Interviewer: The target is a surface-adhesin protein E-like domain-containing protein from Xylophilus, possibly just one domain of it.

Its sequence is: MSARILAFLLLFGSCGLAQAVEWFTLIGDKNDPAVDTAQLDSSTLVRKGDRLMLRFRVNLAQARKLDGGEVYQSYVSHITVDCASQSVFHDSQERFPEPFWQGESRTETFVQPKPMAFGGLSPDPKRRILNAACGPRSRH

The starting binder, a 74-residue minibinder, is: MEDRALFVNSKEKALKVVKSELFKKNKKIAYVHTQDDIESDDPEEIIEESKSDEILIPFKEIPEEDYKELKKLV

Here is the predicted structure of the unmutated complex.
């Protein structure tokens, strides 16, 4: 019998959980797969120039189908927030076939980003994204 | 100085942060967000009235040493 078990418990680095990306919930409930849930990566709330590039993710209660037949039920997006114009642009979307960002994903990068429409999410998360990224000025 | 954010997944810890002297020093550059869109300029009221334990506290241009000390409270 060796002390290997005790050393492994101490070395498992469970403390690394404190280093994980912390997703702030804007919409829904992260523990309830029956509702659509939208989250913002809090670690991307670091200003770079005049705009902020943020990670935004959604877990859908129901799968969606694209015109080409692709099915997805969760996605991670890179979005750009412009605080001066109060605009949110969709830069790219990584779509997952399963809820909770599981399965083999496909990524689409938008050549000409448009103001992001959050169709299907209720309430619309745009104001909450702007409040988190831009602060009290969004309450003008 | 940089824009930074604290994510706090505990109302108790979030209250400890906003009650601290270091937060009060930086209060004018801070704001407190919860999922519930509570209308208040009182950080403690926002946290207490939140239905969620998730509290986001962005800072505009906070000194790095102040941010690091506040982060130790969470």
């Amino acid at each position: 019998m060796s002390a290997r078990i005790l050393a492994f418990l101490l070395l498992f680095g469970s403390c690394g959980l404190a280093q994980a990306v912390e997703w702030f919930t804007l919409i829904g409930d992260k523990n309830d797969p029956a509702v659509d849930t939208a989250q913002l990566d809090s670690s991307t709330l670091v200003r770079k120039g005049d705009r902020l590039m943020l990670r935004f993710r959604v877990n859908l209660a129901q799968a969606r189908k694209l015109d080409g037949g692709e099915v997805y039920q969760s996605y991670v997006s890179h979005i750009t927030v412009d605080c001066a114009s109060q605009s949110v642009f969709h830069d790219s979307q990584e779509r997952f076939p399963e809820p909770f960002w599981q399965g083999e994903s496909r990524t689409e990068t938008f050549v000409q980003p448009k103001p992001m429409a959050f169709g299907g999410l209720s309430p619309d998360p745009k104001r909450r994204i702007l409040n988190a990224a831009c602060g009290p000025r969004s309450r003008h | 100085m940089e824009d930074r954010a604290l994510f706090v997944n505990s109302k108790e810890k979030a209250l400890k942060v906003v009650k601290s002297e270091l937060f009060k020093k930086n209060k004018k550059i801070a704001y407190v967000h919860t999922q519930d869109d509570i209308e208040s300029d009182d950080p403690e009221e926002i946290i207490e009235e939140s239905k969620s334990d998730e509290i986001l506290i962005p800072f505009k241009e906070i000194p790095e040493e102040d941010y690091k000390e506040l982060k130790k409270l969470v």

Where does it sit?

Designer: Its three strands and nearby loops cover the target's strand around F24, the region of L45 and R47, and the helix and loop from R128 to P136. All structures and effects of sequence changes here are computational predictions, not measurements.

Interviewer: The first step makes H33I and D37Y in the binder. H33 touches target N131 and A132, hydrogen-bonding to the N131 backbone, while D37 pairs with target R128. Is predicted affinity intact?

Designer: It actually increases, and both replacements are kept. I33 rests against target F24, while Y37 finds no steady partner. Hydrophobic packing may outweigh the lost polar bonds, though this step cannot separate the two replacements.

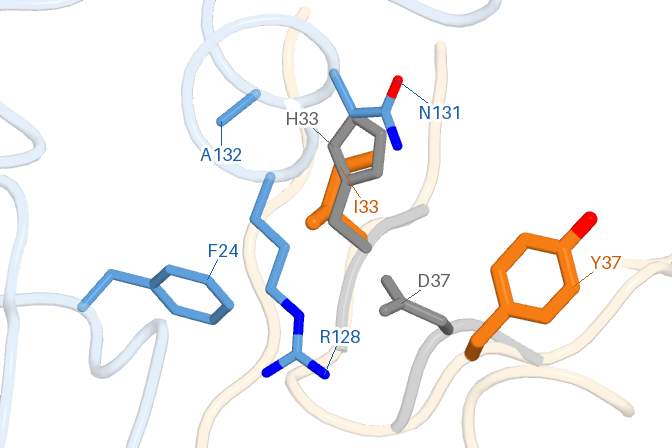
H33I and D37Y near target F24, R128, N131 and A132, with old side chains gray, new ones orange and target residues blue. The close-ups each come from a single predicted structure, whose polar contacts are dashed; the text goes by what most predictions agree on, which may be fewer bonds.

Interviewer: Next come Q35M and Y37D. Q35 touches target L26 and hydrogen-bonds to the G28 backbone; Y37 has no steady contact. Help, hindrance or neither?

Designer: Neither, as predicted, so the running best stays. M35 meets target I27 without the G28 bond, and D37 restores the R128 salt bridge. Losses and gains may cancel.

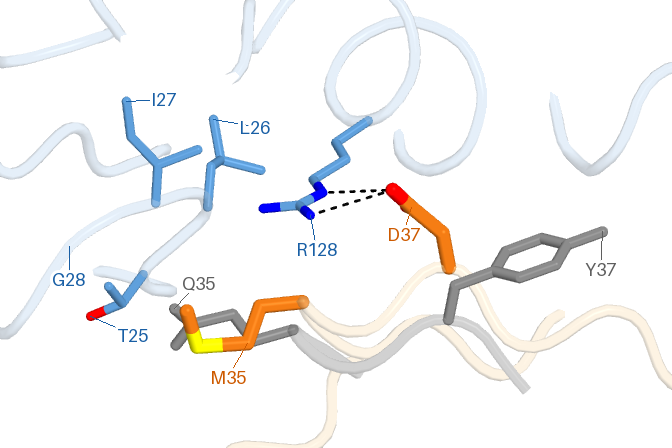
Q35M and Y37D near target L26, I27, G28 and R128.

Interviewer: I55, in the third strand, only grazes target F24. My colleague thinks I55Y binds more poorly. Is that so?

Designer: No, it is predicted to bind more strongly, and is kept. Y55 also just grazes F24, but binder Y31 and I33 now reach target A132, and binder K60 bonds to the C134 backbone. The benefit looks indirect.

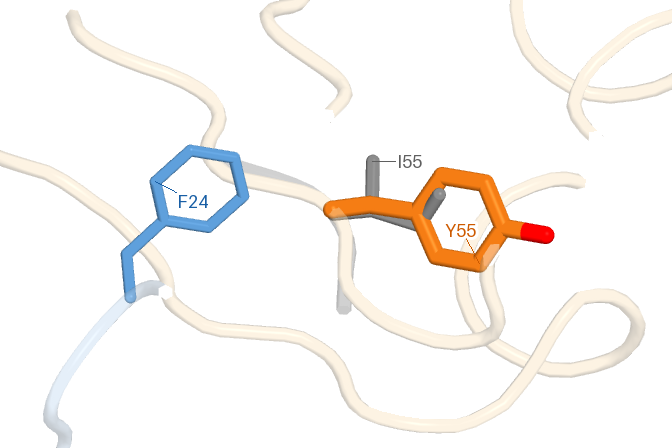
I55Y beside target F24.

Interviewer: What consequence does Q35M have alone? Q35 lies against target L26 and bonds to G28 and R128.

Designer: Predicted binding weakens. M35 touches target T25, L26 and I27, but both hydrogen bonds go, as does binder K60's. Extra nonpolar contact apparently cannot make up for them here.

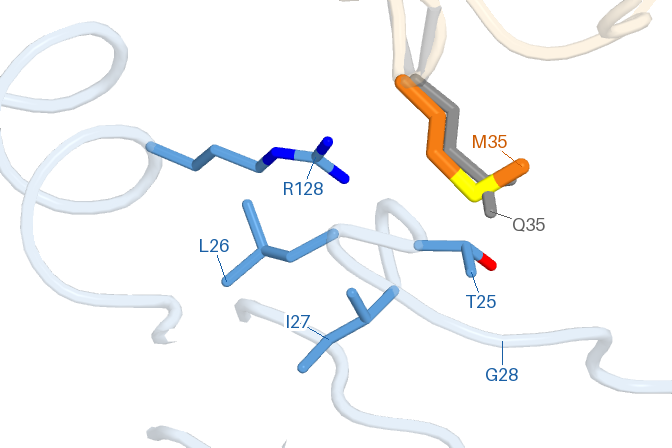
Q35M near target T25, L26, I27, G28 and R128.

Interviewer: A5 touches target L45, and D41 has no steady partner. True or false: A5S with D41K makes a weaker binder.

Designer: True, in the prediction. S5 only brushes target S42 and L45, K41 finds no partner, and binder D3 and Y31 lose contacts. A hydroxyl may suit the leucine poorly, but either replacement could be responsible.

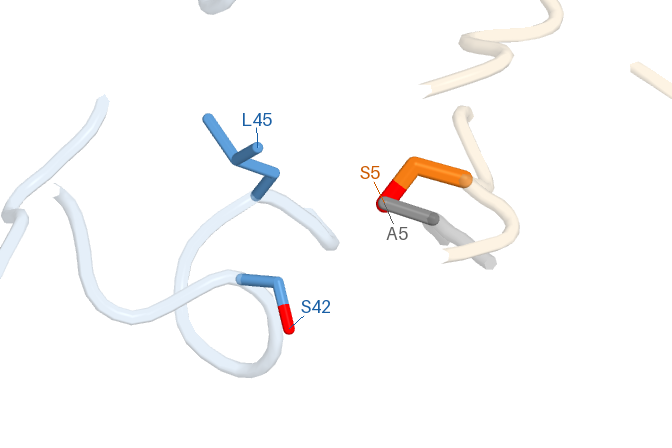
A5S near target S42 and L45.

Interviewer: Now Y31F and P58R. Y31 lies along target A132 to P136, hydrogen-bonding to that backbone, while P58 hardly reaches A132. Does affinity hold up?

Designer: It is predicted to rise, and both are carried forward. F31 gives up those bonds but covers target A132, C134, G135 and P136. R58 touches target L45 and bonds to the A132 and A133 backbone. Arginine suits the free carbonyls at a helix end, though the credit cannot be divided here.

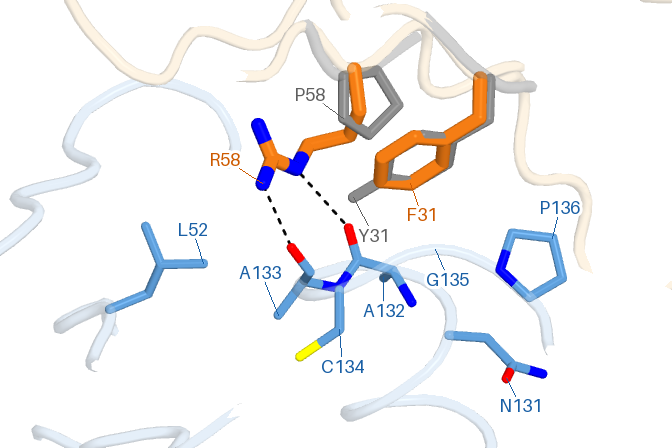
Y31F and P58R near target A132, A133, C134, G135 and P136.

Interviewer: Your verdict on L56E with R58Y? L56 rests on target F24, and R58 holds that helix end.

Designer: A large predicted hindrance. The binder shifts, with E56 against target F24 and A132, and Y58 moving to C134 and G135. A carboxylate among nonpolar groups and the loss of arginine's bonds could both cost.

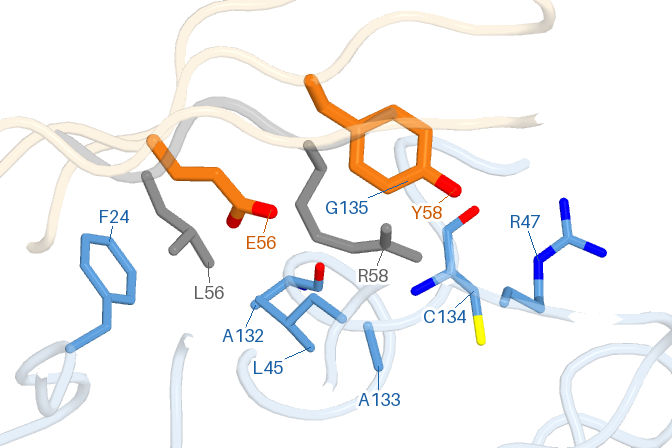
L56E and R58Y near target F24, A132, C134 and G135.

Interviewer: F31 covers target A132 and C134 to P136. E54 touches target F24, bonds to T25's side chain and backbone, and pairs with K30. Would my colleague be right to expect poorer binding from F31H with E54D?

Designer: Yes, predicted binding is far poorer. H31 bonds to the G135 backbone but leaves A132 and C134. D54 keeps the salt bridge but loses T25. Both losses may matter.

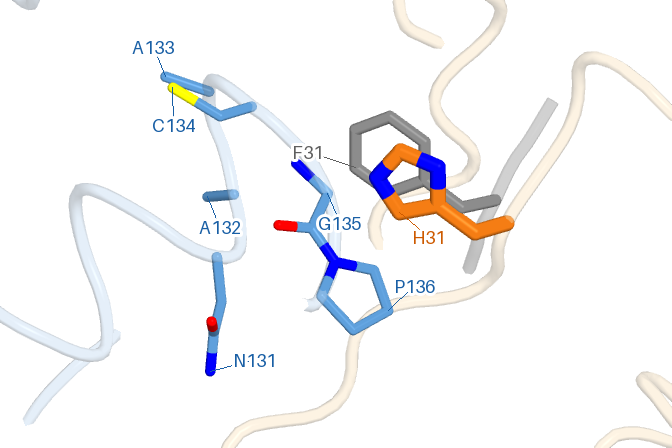
F31H near target A132, C134, G135 and P136.

Interviewer: What follows from Q35K with E54A? Q35 meets target L26, G28 and R128, and E54 meets F24, T25 and K30.

Designer: Much weaker predicted binding. K35 retains only the G28 bond, and A54 scarcely reaches F24. Stripping so many polar links from the target's strand and adjoining loop is the likely cause.

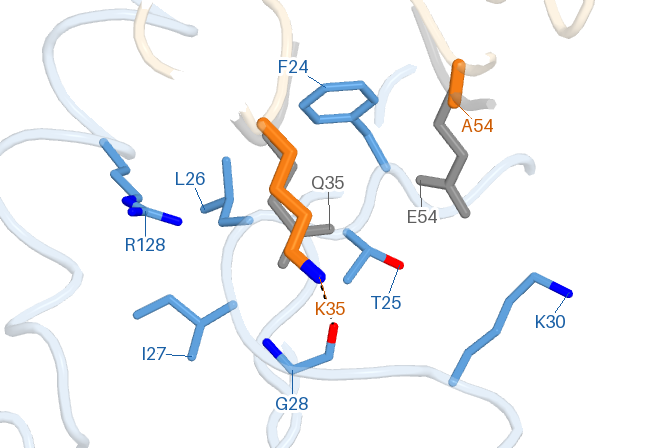
Q35K and E54A near target F24, T25, G28, K30 and R128.

Interviewer: True or false: R58Q, changing the residue that meets target L45, A132 and A133, weakens binding.

Designer: True, as modelled. Q58 keeps the A132 bond but loses A133 and L45. The shorter, neutral side chain probably cannot span both sites.

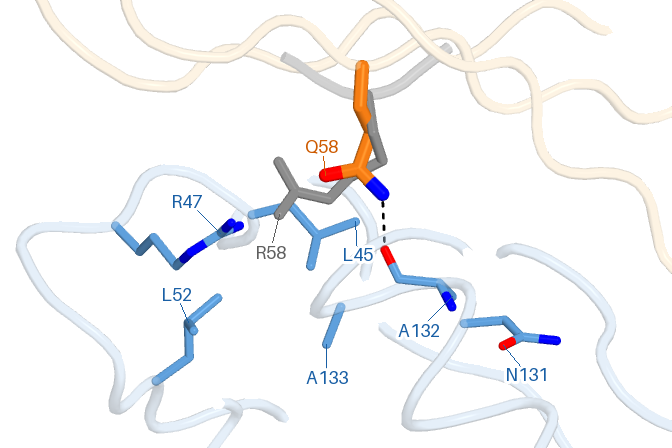
R58Q near target L45, A132 and A133.

Interviewer: Does R58F, replacing that same arginine, leave affinity intact?

Designer: No, predicted affinity drops sharply. F58 lies against target L45, L52 and A133, but its ring donates no hydrogen bonds. That suggests the backbone bonds matter more than added hydrophobic contact.

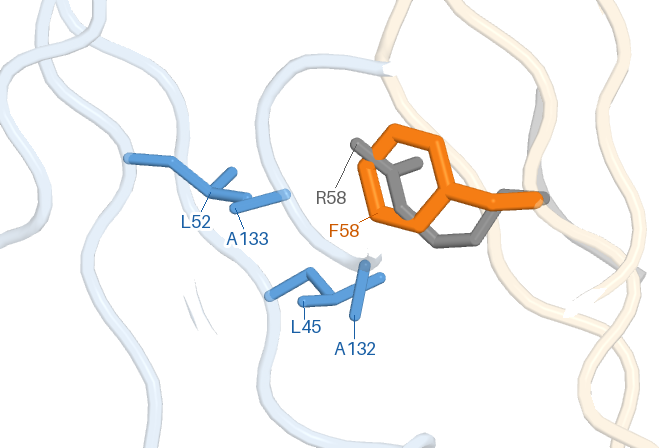
R58F near target L45, L52, A132 and A133.

Interviewer: Y37 now skims target N131 and P136. Is Y37V a help, a hindrance or neither?

Designer: Neither, really, in the prediction, so tyrosine stays. V37 has no steady contact, suggesting this loop side chain contributes little.

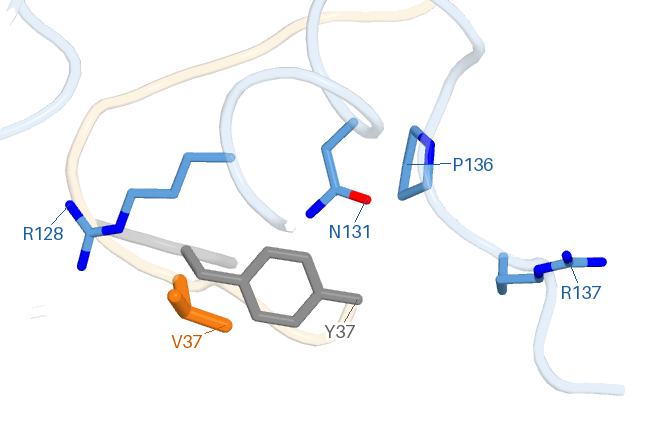
Y37V near target N131 and P136.

Interviewer: Y55 makes only glancing contact with target F24. My colleague suspects Y55H binds more poorly. Your opinion?

Designer: The prediction agrees, by a wide margin. H55 grazes F24 too, so direct contacts don't explain it. Binder F31 loses target A132 and K60 loses C134, hinting that tyrosine helps position the strands.

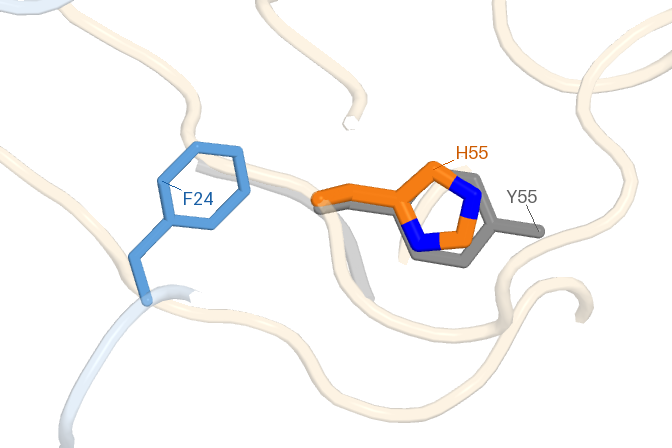
Y55H beside target F24.

Interviewer: What does E54D do alone, given E54's contacts with target F24, T25 and K30?

Designer: Predicted binding becomes weaker. D54 retains F24 and the K30 salt bridge but, one carbon shorter, loses T25. Reach seems to matter as well as charge.

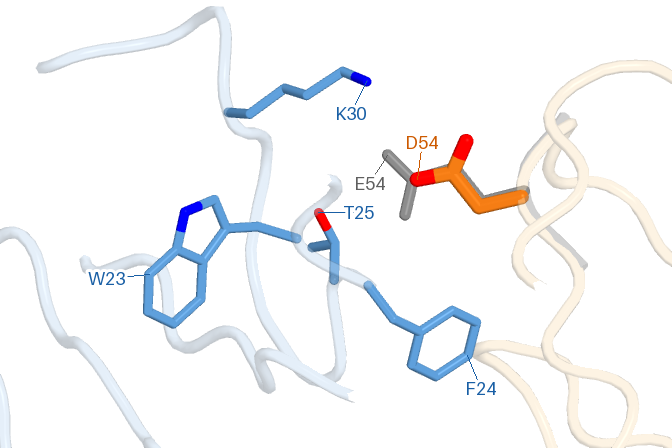
E54D near target F24, T25 and K30.

Interviewer: F31 spans target A132 to P136, which Y37 only skims. True or false: F31Q with Y37S weakens binding.

Designer: True, by prediction. Q31 touches only P136, S37 has no steady partner, and binder I33 and K60 lose contacts. Since position 37 tolerates valine, I suspect the missing ring at 31, without proof.

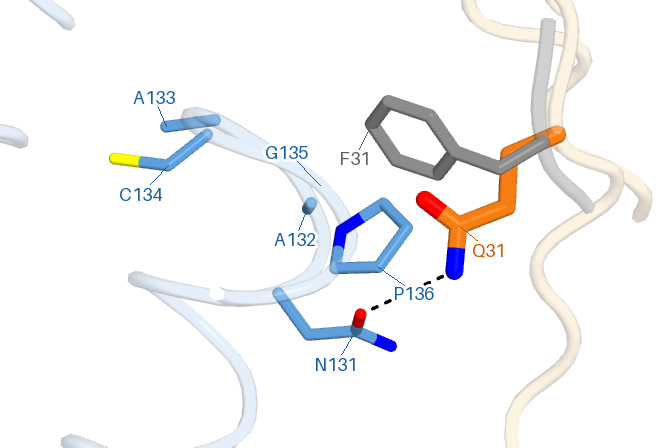
F31Q near target A132, C134, G135 and P136.

Interviewer: D3 touches target L52 and pairs with R47, while E54 holds T25 and K30. Does affinity survive D3N with E54A?

Designer: No, it is predicted to fall steeply. N3 touches target L45 and R47 without a salt bridge, and A54 loses its polar links. Both variants containing E54A fare very badly, so D3's own share is unclear.

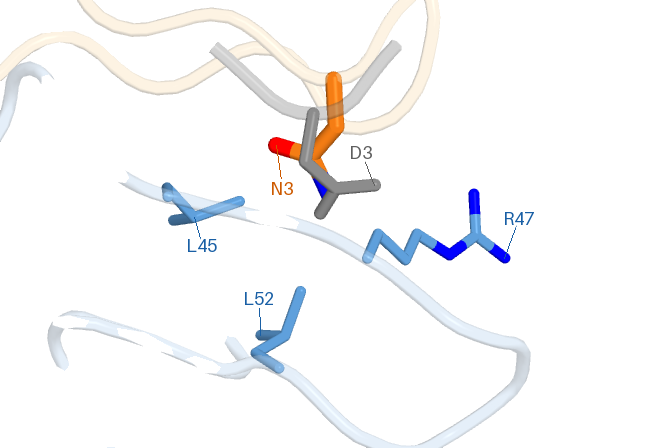
D3N near target L45, R47 and L52.

Interviewer: Your verdict on F31I, replacing the ring over target A132, C134, G135 and P136?

Designer: A predicted hindrance. I31 reaches only G135 and P136, and binder I33 and K60 lose contacts. Being hydrophobic seems insufficient; a broad, flat ring probably fits better.

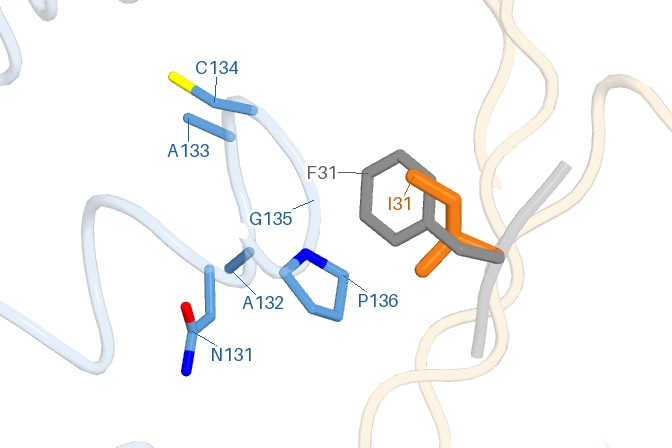
F31I near target A132, C134, G135 and P136.

Interviewer: I33 touches target F24, N131, A132 and P136, and E54 bonds to T25. Is I33H with E54D a poorer binder, as my colleague believes?

Designer: Yes, far poorer in the model. H33 loses P136 and D54 loses T25. The drop exceeds that for E54D alone, suggesting isoleucine suits this largely nonpolar spot better.

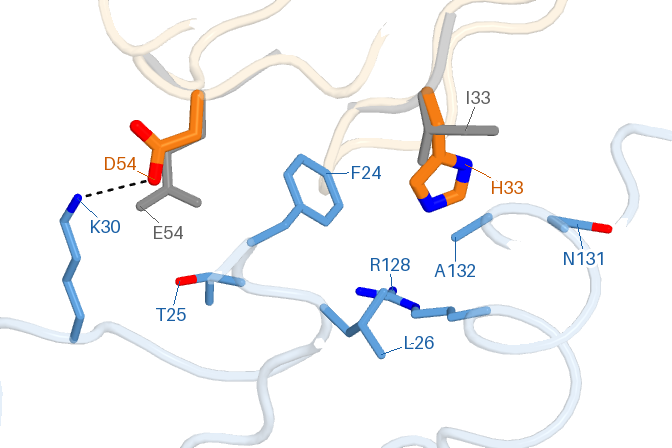
I33H and E54D near target F24, T25, K30, N131 and A132.

Interviewer: L56 leans on target F24. What is the consequence of L56I?

Designer: Weaker predicted binding. I56 adds contact with target S42 and L45, but binder D3 loses its R47 salt bridge and F31 loses A132 and C134. The earlier branch in the side chain may nudge the sheet out of place.

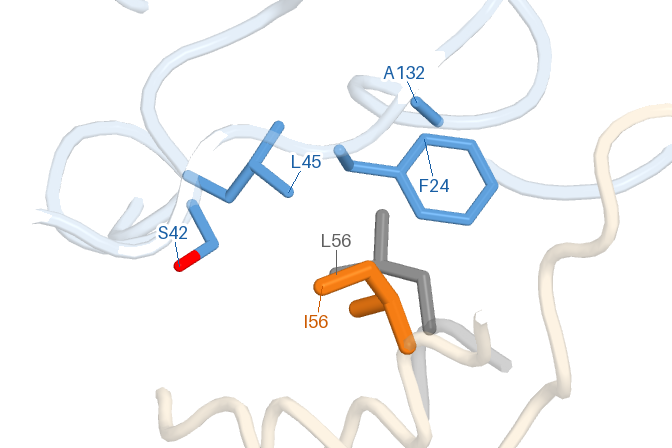
L56I near target F24, S42 and L45.

Interviewer: Which design is best overall?

Designer: The one from the sixth step, carrying Y31F, H33I, D37Y, I55Y and P58R. It is predicted to bind far better than the start, with a confidently modelled interface.

Its sequence is: MEDRALFVNSKEKALKVVKSELFKKNKKIAFVITQDYIESDDPEEIIEESKSDEYLIRFKEIPEEDYKELKKLV

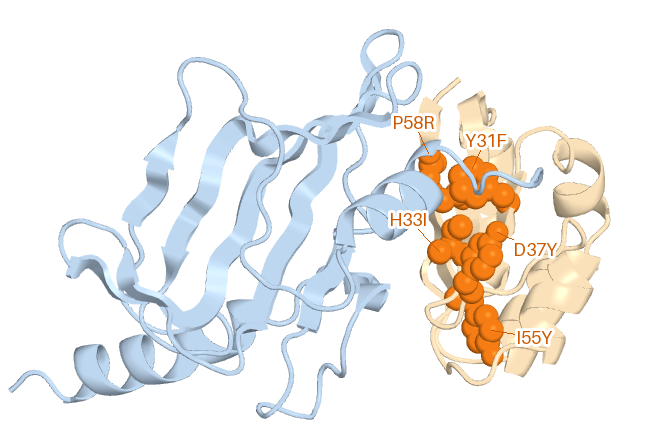
The final complex, with the target pale blue, the binder pale orange and side chains that differ from the start as orange spheres.

Interviewer: What does this target want from a binder?

Designer: The predictions favor a nonpolar center: binder F31 over target A132 to P136, I33 between target F24 and that stretch, and L56 against F24. Around it they favor polar side chains with enough reach: E54 for target T25 and K30, Q35 for the G28 backbone, and R58 for the A132 and A133 backbone. Binder D3's salt bridge to target R47 may help too. Tyrosine is preferred at 55, apparently indirectly, while 37 seems tolerant.

They argue against shortening E54, replacing the ring at 31 with a smaller side chain, putting isoleucine at 56 or histidine at 55, and trading the hydrogen bonds at 35 or 58 for more hydrophobic contact.